# Substitutions in an antibody Fv against a Flavimaribacter DUF3572 protein

The target was a DUF3572 domain-containing protein from Flavimaribacter sediminis, possibly just one domain of it. The site was mostly helical and included a connecting loop, with both hydrophobic and charged side chains. All structures and binding effects described here came from computational prediction, not from laboratory measurement.

Target sequence: MALCADILSWISANEEMMSRFWALSGLTPETLRDAAAQPGFAAGVFDFLANHEPTLLAYCEDRQISPQTIVNAWYSENGGPLPGANP

Starting Fv: VH: QVQLVESGGGVVQPGRSLRLSCAASGFTFSKYHMHWVRQAPGKGLEWVAIIWYDGSQKYYADSVKGRFTISRDNSKNTLHLQMNSLRAEDTAIYYCARAEGGIGILQHPWDMDVWGQGTTVTVSS VL: QSVLTQPPSVSEAPRQRVTISCSGSSSNSRHYVINWYQQFPGKAPKLLIYYDDERASGVSDRFSGSKSGTSASLAISGLQSEDEAYYYCAAIDPLRRSVVFGGGTKLTVL

The predicted pose of the binder on its target:
Amino acid sequence: MALCADILSWISANEEMMSRFWALSGLTPETLRDAAAQPGFAAGVFDFLANHEPTLLAYCEDRQISPQTIVNAWYSENGGPLPGANP
Amino acid sequence: QVQLVESGGGVVQPGRSLRLSCAASGFTFSKYHMHWVRQAPGKGLEWVAIIWYDGSQKYYADSVKGRFTISRDNSKNTLHLQMNSLRAEDTAIYYCARAEGGIGILQHPWDMDVWGQGTTVTVSS
Amino acid sequence: QSVLTQPPSVSEAPRQRVTISCSGSSSNSRHYVINWYQQFPGKAPKLLIYYDDERASGVSDRFSGSKSGTSASLAISGLQSEDEAYYYCAAIDPLRRSVVFGGGTKLTVL
Repeated sequence: MALCADILSWISANEEMMSRFWALSGLTPETLRDAAAQPGFAAGVFDFLANHEPTLLAYCEDRQISPQTIVNAWYSENGGPLPGANP
Repeated sequence: QVQLVESGGGVVQPGRSLRLSCAASGFTFSKYHMHWVRQAPGKGLEWVAIIWYDGSQKYYADSVKGRFTISRDNSKNTLHLQMNSLRAEDTAIYYCARAEGGIGILQHPWDMDVWGQGTTVTVSS
Repeated sequence: QSVLTQPPSVSEAPRQRVTISCSGSSSNSRHYVINWYQQFPGKAPKLLIYYDDERASGVSDRFSGSKSGTSASLAISGLQSEDEAYYYCAAIDPLRRSVVFGGGTKLTVL
């Protein structure tokens, strides 16, 4: 949960990432709190990063952490590897 | 064999109503947000409306607000567009389109990945 | 009341690269995401690129999308005759729950 909260904080500080998050999730500021209480919310937040390499690398560079840390969290929540050679 | 088939198009006079239907097959319809998009003859695409997978949320382009109503029947795998107070500028091919579905919070409501072949609506006197 | 501007047509020789632009005249592009659609005459549109730069399933890596500040671009490399079609950008405002299409660009492969 601490990692999930930091990712959300990072998304909210970047208008481009924020717009992408709203578009992918279908959420708005009004619905986010209720969604955050749902099972699988953290998995979705990790998936937002893990399924888009430019976003993943940008977050990891800004936070000075290994992308493997995010991939491991994503795998732990979703049970699968990152998307393959298509993008 | 994911498929969307529109029906209910025709020729109507201005001010009249028409109801379009879209029959879905080959996927779990109730898991997917759905759109209507139209294209006037020789013109570009114009988004019309979206409905959430469960029918709970509906949004419209300004050009059709108050005149058109999107709806769905998940028990019959059908999407509908009720078009009232039709105008000449509503003349178009009307497509239904499926948004990519997601599990959990990533519902992907805006990426229209499957389209029907359209049904033609002509509004003329 | 957003307007998306695309060139009405572009053309380029086979095996070359072409770029199709898409720009909004009255919107802040930081709040929008861009999808791209391909349409052959008499056919339904097909999703190519969603959310600025993600290729849809089954779309060749010759197609790529990008967005920078106030504009978006679709690039097609290694042009083939079967790439001749109309190409539409669509701007999504996820907070206003709306989509606006550009006017479309006809691609001709010479």

Numbering is sequential along each chain. Antibody residues are marked VH or VL, and unmarked residues belong to the target. Each variant was built on and compared with the best design so far, called the template.

## The light-chain loops

The first substitution was VL Tyr32Glu in CDR-L1, where the tyrosine only grazed Ser19. The variant scored below the template and was dropped. It could not be placed reliably on the target, so contacts did not explain the loss.

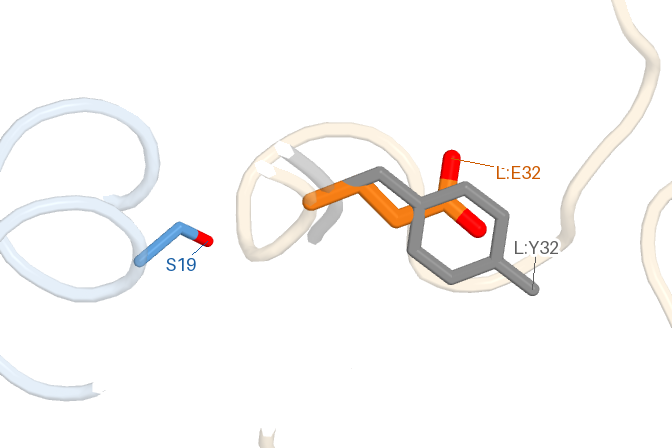
VL Tyr32Glu overlaid on the template pose near Ser19, with the old side chain gray, the new one orange and target residues blue. Here and below, any dashes link polar atoms that lie close in one sampled model; only those that persist from model to model count as bonds in the text.

VL Arg55Phe replaced a CDR-L2 arginine that had no consistent contact with the target. Predicted affinity decreased, and the arginine stayed. No dependable binding mode emerged, leaving the cause open.

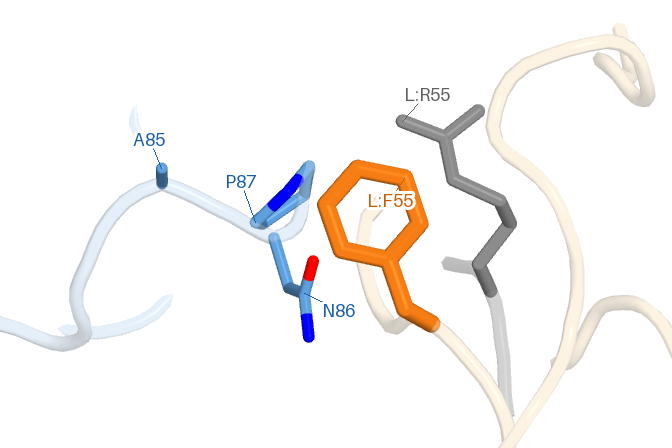
VL Arg55Phe overlaid on the template pose, with target Ala85, Asn86 and Pro87.

In CDR-L3, VL Arg97Tyr changed a residue that hydrogen-bonded to the Gly26 backbone. The calculation was about indifferent, so the template was retained. The Fv adopted a different pose, with the tyrosine lying against Ala23 and hydrogen-bonding to its backbone. One backbone interaction may have compensated for the other.

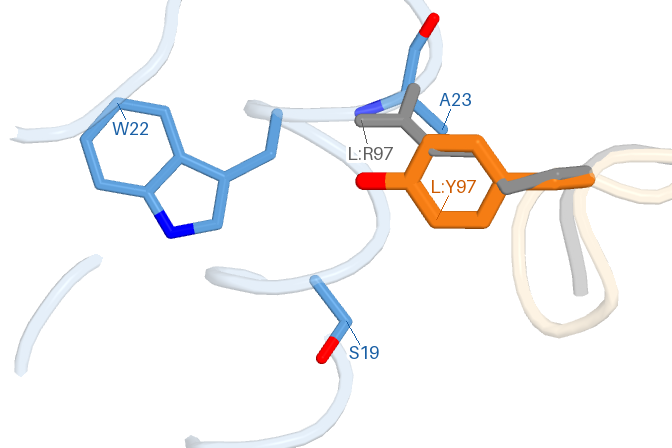
VL Arg97Tyr with target Ser19, Trp22 and Ala23, the template overlaid on the variant's pose.

VL Asp53Tyr removed a CDR-L2 carboxylate that formed a salt bridge with Arg20 and a hydrogen bond with His52. This was expected to hurt binding and was not kept. The variant's placement was uncertain, although losing the charge pairing was a plausible cause.

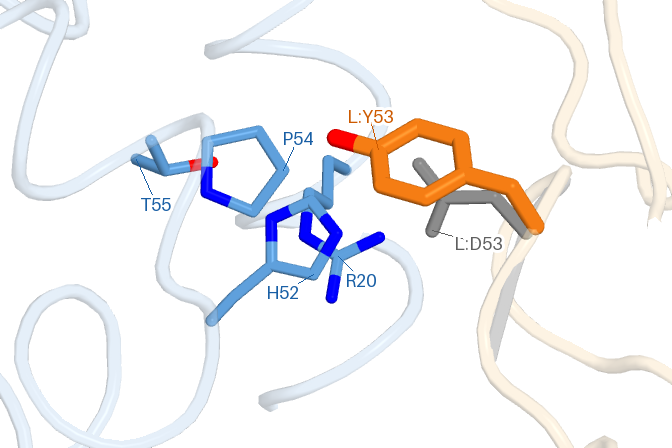
VL Asp53Tyr overlaid on the template pose near target Arg20 and His52.

## CDR-H3 and the neighboring light-chain surface

VH Ile103Arg and VL His31Lys came together. The isoleucine had no persistent target contact, while the histidine's backbone hydrogen-bonded to Ser19. The pair scored above the template, and both were carried forward. VH Arg103 formed a salt bridge with Asp47, whereas VL Lys31 only brushed Ser19. The new charge pair may have contributed, but neither substitution was made alone.

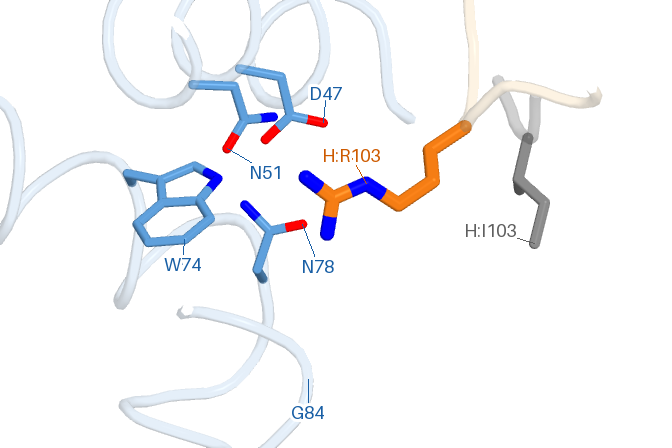
VH Ile103Arg with surrounding target residues, including Asp47 and Asn51.

Another pair, VH Ile105Met and VH Pro109Gly, altered an isoleucine nestled against Phe21, Phe41 and Gly44 and a proline resting on Gly26. The calculation strongly disfavored this variant, and it was discarded. No trustworthy pose was found. Methionine is more flexible than isoleucine, and glycine frees a backbone that proline restrains, so either could have loosened the loop's fit.

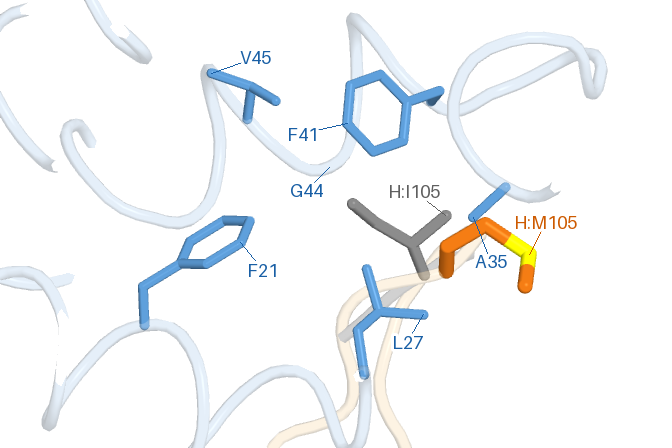
VH Ile105Met among target residues including Phe21, Leu27, Phe41 and Gly44.

VL Tyr51Val shortened a CDR-L2 residue that lay against Ala23 and Leu24, hydrogen-bonded to the Ala23 backbone, and used its own backbone to bond with Arg20. Predicted affinity increased greatly, making this the new template. The valine kept the Arg20 hydrogen bond and sat against Arg20 and Leu24, while framework residue VL Tyr50 gained contact with Leu24. The compact hydrophobic side chain probably let this surface settle more snugly against the helix, outweighing the lost bond to Ala23.

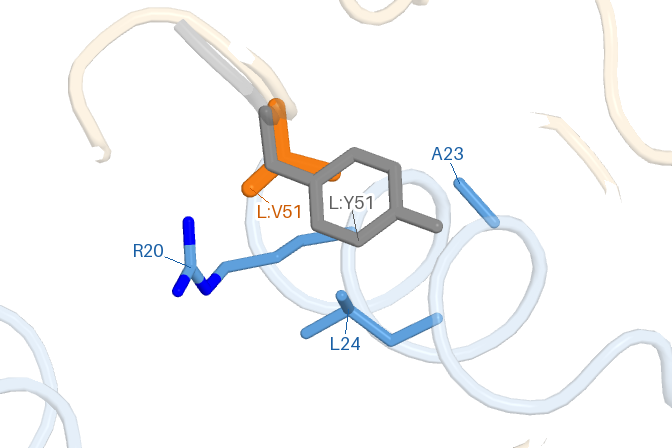
VL Tyr51Val beside target Arg20, Ala23 and Leu24.

VH Arg103Gly removed the recently introduced arginine, which in this template no longer engaged the target consistently. Predicted affinity was essentially unchanged, and the arginine remained. Glycine made no lasting contact either, though VH Trp52 now met Gly26. The earlier salt bridge to Asp47 therefore seemed dispensable by this stage.

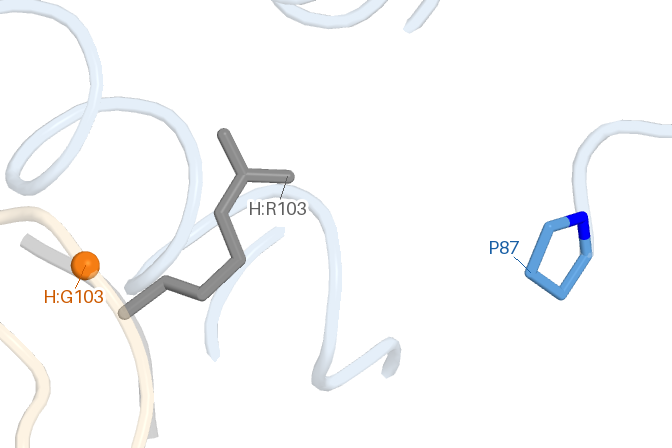
VH Arg103Gly shown with target Pro87.

## Around the target's helix end and loop

VL Leu95Lys put a charge in place of a CDR-L3 leucine that leaned on Trp22 and Thr28. It was computed to be unfavorable and was set aside. The lysine held no regular contact with the target, although VH Trp52 again reached Gly26. A charged side chain likely preferred solvent to the surface that leucine had covered.

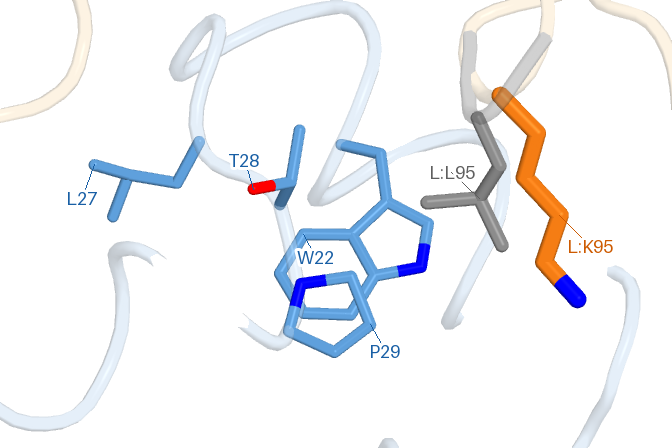
VL Leu95Lys near target Trp22, Leu27, Thr28 and Pro29.

In CDR-H3, VH His108Ser changed a residue that both rested on Leu24 and shared a backbone-to-backbone hydrogen bond with it. The variant scored far below the template, so histidine stayed. Serine preserved both interactions, but its neighbors shifted. VH Ile105 left Phe21 and Gly44 for Ala35 and Gln38, and VH Leu106 traded Leu24 for Leu27. This suggested that the histidine helped hold the loop's hydrophobic residues in position.

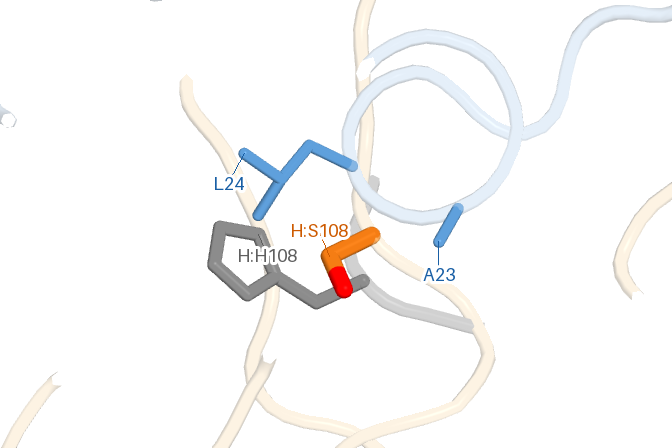
VH His108Ser beside target Ala23 and Leu24.

VH Leu106Ser replaced a leucine in contact with Leu24, Ser25, Asp47 and Phe48. Predicted affinity decreased sharply, and the substitution was rejected. Serine only skimmed Leu24, Gly44 and Asp47. It was presumably too small and polar to fill the space between the helices.

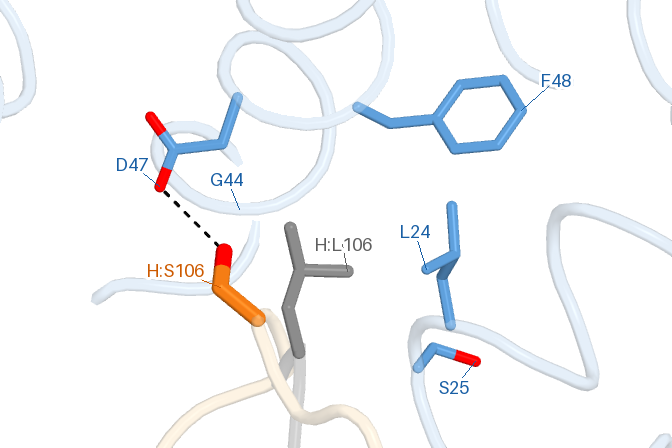
VH Leu106Ser with target Leu24, Ser25, Gly44, Asp47 and Phe48.

## The charged edge of the site

VL Arg30Phe exchanged a CDR-L1 arginine that made only glancing contact with Glu15. The variant scored about level with the template and was not adopted. Phenylalanine lay along Glu15 and Glu16, and its backbone hydrogen-bonded to Ser19. An aromatic ring may have had little to gain on such an acidic surface.

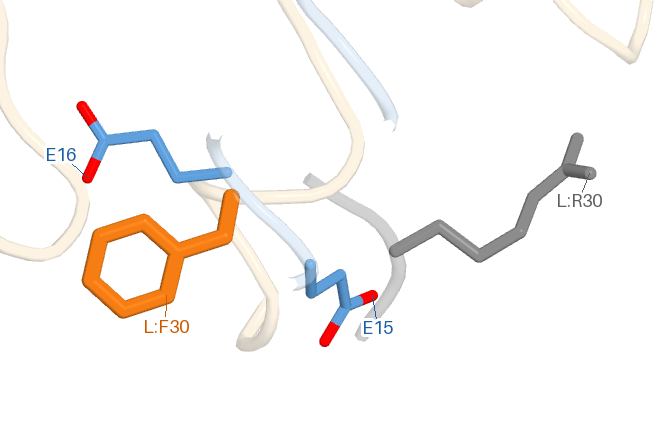
VL Arg30Phe near target Glu15 and Glu16, the template overlaid on the variant's pose.

VL Glu54Tyr replaced a CDR-L2 glutamate that was salt-bridged to Arg20 and touched His52. The calculation favored it, and it joined the template. The tyrosine contacted Leu24 as well as His52, while Arg20 gained a salt bridge with VL Asp52 and a contact with VL Val33. The ring apparently added hydrophobic coverage while a nearby carboxylate took over the charge pairing.

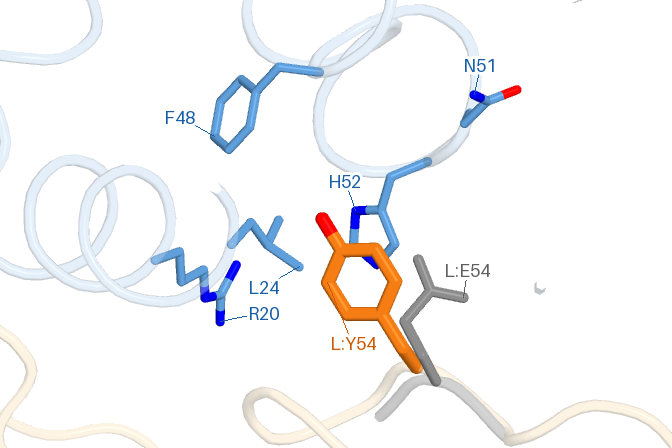
VL Glu54Tyr among target residues including Arg20, Leu24 and His52.

## The aromatic patches and adjoining helix

VH Ile105Ser was combined with VL Ser98Thr. The isoleucine sat against Phe21, Leu27, Phe41 and Gly44, while the CDR-L3 serine had no stable target partner. Together they were computed to be highly unfavorable, and neither was kept. VH Ser105 instead touched Gln38 and hydrogen-bonded to the Ala35 backbone, and VL Thr98 remained unengaged. VH Leu106 moved from Leu24 and Asp47 to Leu27, Phe41 and Gly44, and VH Gln107 lost its backbone bond to Leu24. The leucine seemed to slide into the vacated patch and pull the loop out of register. That pointed toward the VH substitution, though the pair was never separated.

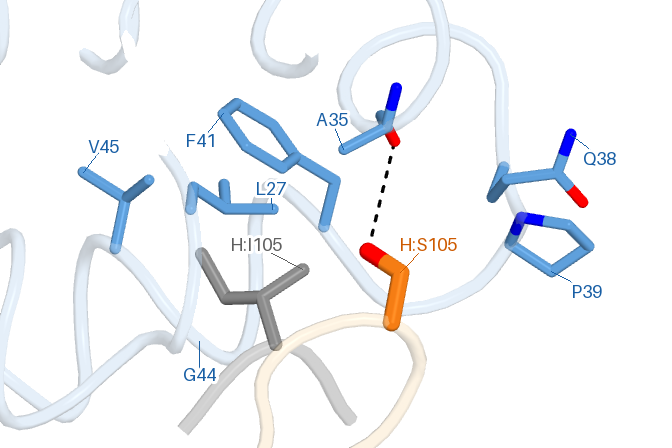
VH Ile105Ser with target residues including Leu27, Ala35, Gln38 and Phe41.

VL Val33Trp and VL Leu95Asn changed a valine touching Arg20 and Ala23 and a leucine covering Trp22, Thr28 and Pro29. The combination was expected to hurt binding severely, and the template stood. The complex could not be modelled with confidence. Tryptophan may have crowded the helix, and asparagine may have given up hydrophobic contact as lysine had, but their shares could not be assigned.

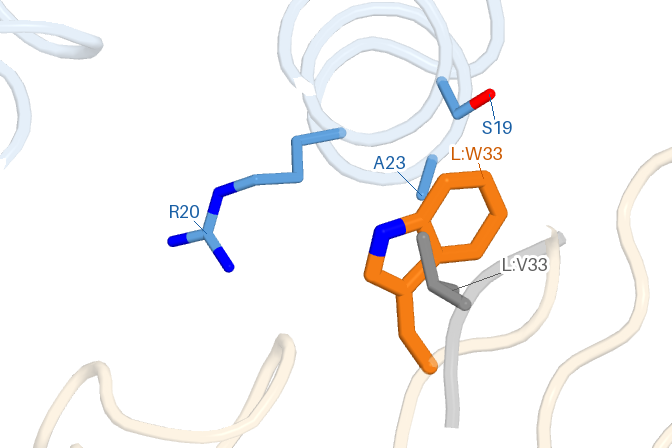
VL Val33Trp beside target Ser19, Arg20 and Ala23.

## The whole interface

The best design carried VH Ile103Arg with VL His31Lys, VL Tyr51Val and VL Glu54Tyr. It scored far above the starting Fv, and its interface was predicted with confidence.

Final Fv: VH: QVQLVESGGGVVQPGRSLRLSCAASGFTFSKYHMHWVRQAPGKGLEWVAIIWYDGSQKYYADSVKGRFTISRDNSKNTLHLQMNSLRAEDTAIYYCARAEGGRGILQHPWDMDVWGQGTTVTVSS VL: QSVLTQPPSVSEAPRQRVTISCSGSSSNSRKYVINWYQQFPGKAPKLLIYVDDYRASGVSDRFSGSKSGTSASLAISGLQSEDEAYYYCAAIDPLRRSVVFGGGTKLTVL

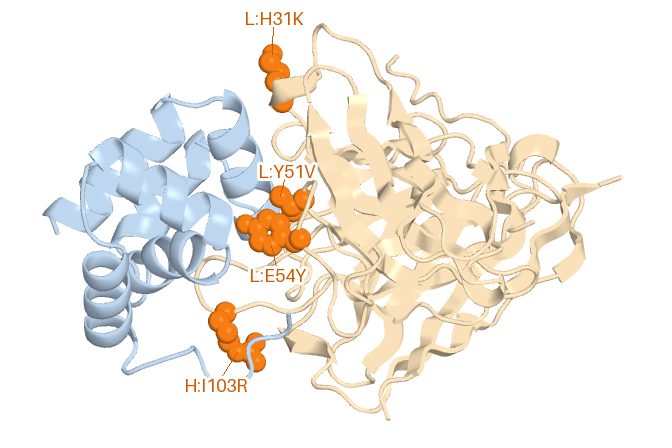
The final complex, with the target pale blue, the Fv pale orange and side chains that differ from the start as orange spheres.

The predictions favored a binder with a hydrophobic, well-supported CDR-H3. Branched aliphatic side chains suited VH Ile105, against Phe21, Leu27 and Phe41, and VH Leu106, against Leu24 and Phe48. VH Gln107 and VH His108 held the Leu24 backbone, with the histidine side chain apparently steadying the loop, while VH Pro109 and VH Trp110 covered Gly26 and Ala23.

On the light chain, the calculation preferred a compact valine at VL 51 and a tyrosine at VL 54, both against Leu24, and a leucine at VL 95 beside Trp22. It also favored keeping VL Asp53 near His52, and the best design retained an acidic partner for Arg20 in VL Asp52. VH 103, VL 30 and VL 97 tolerated the alternatives tried.

The predictions argued against polar replacements for the contacting aliphatic residues and against serine at VH 108. With less certainty, because those substitutions came in pairs, they also disfavored extra flexibility in CDR-H3 at VH 105 and VH 109 and extra bulk at VL 33. Sparse contact did not make a position safe to change, since the substitutions at VL Tyr32 and VL Arg55 both lowered predicted affinity.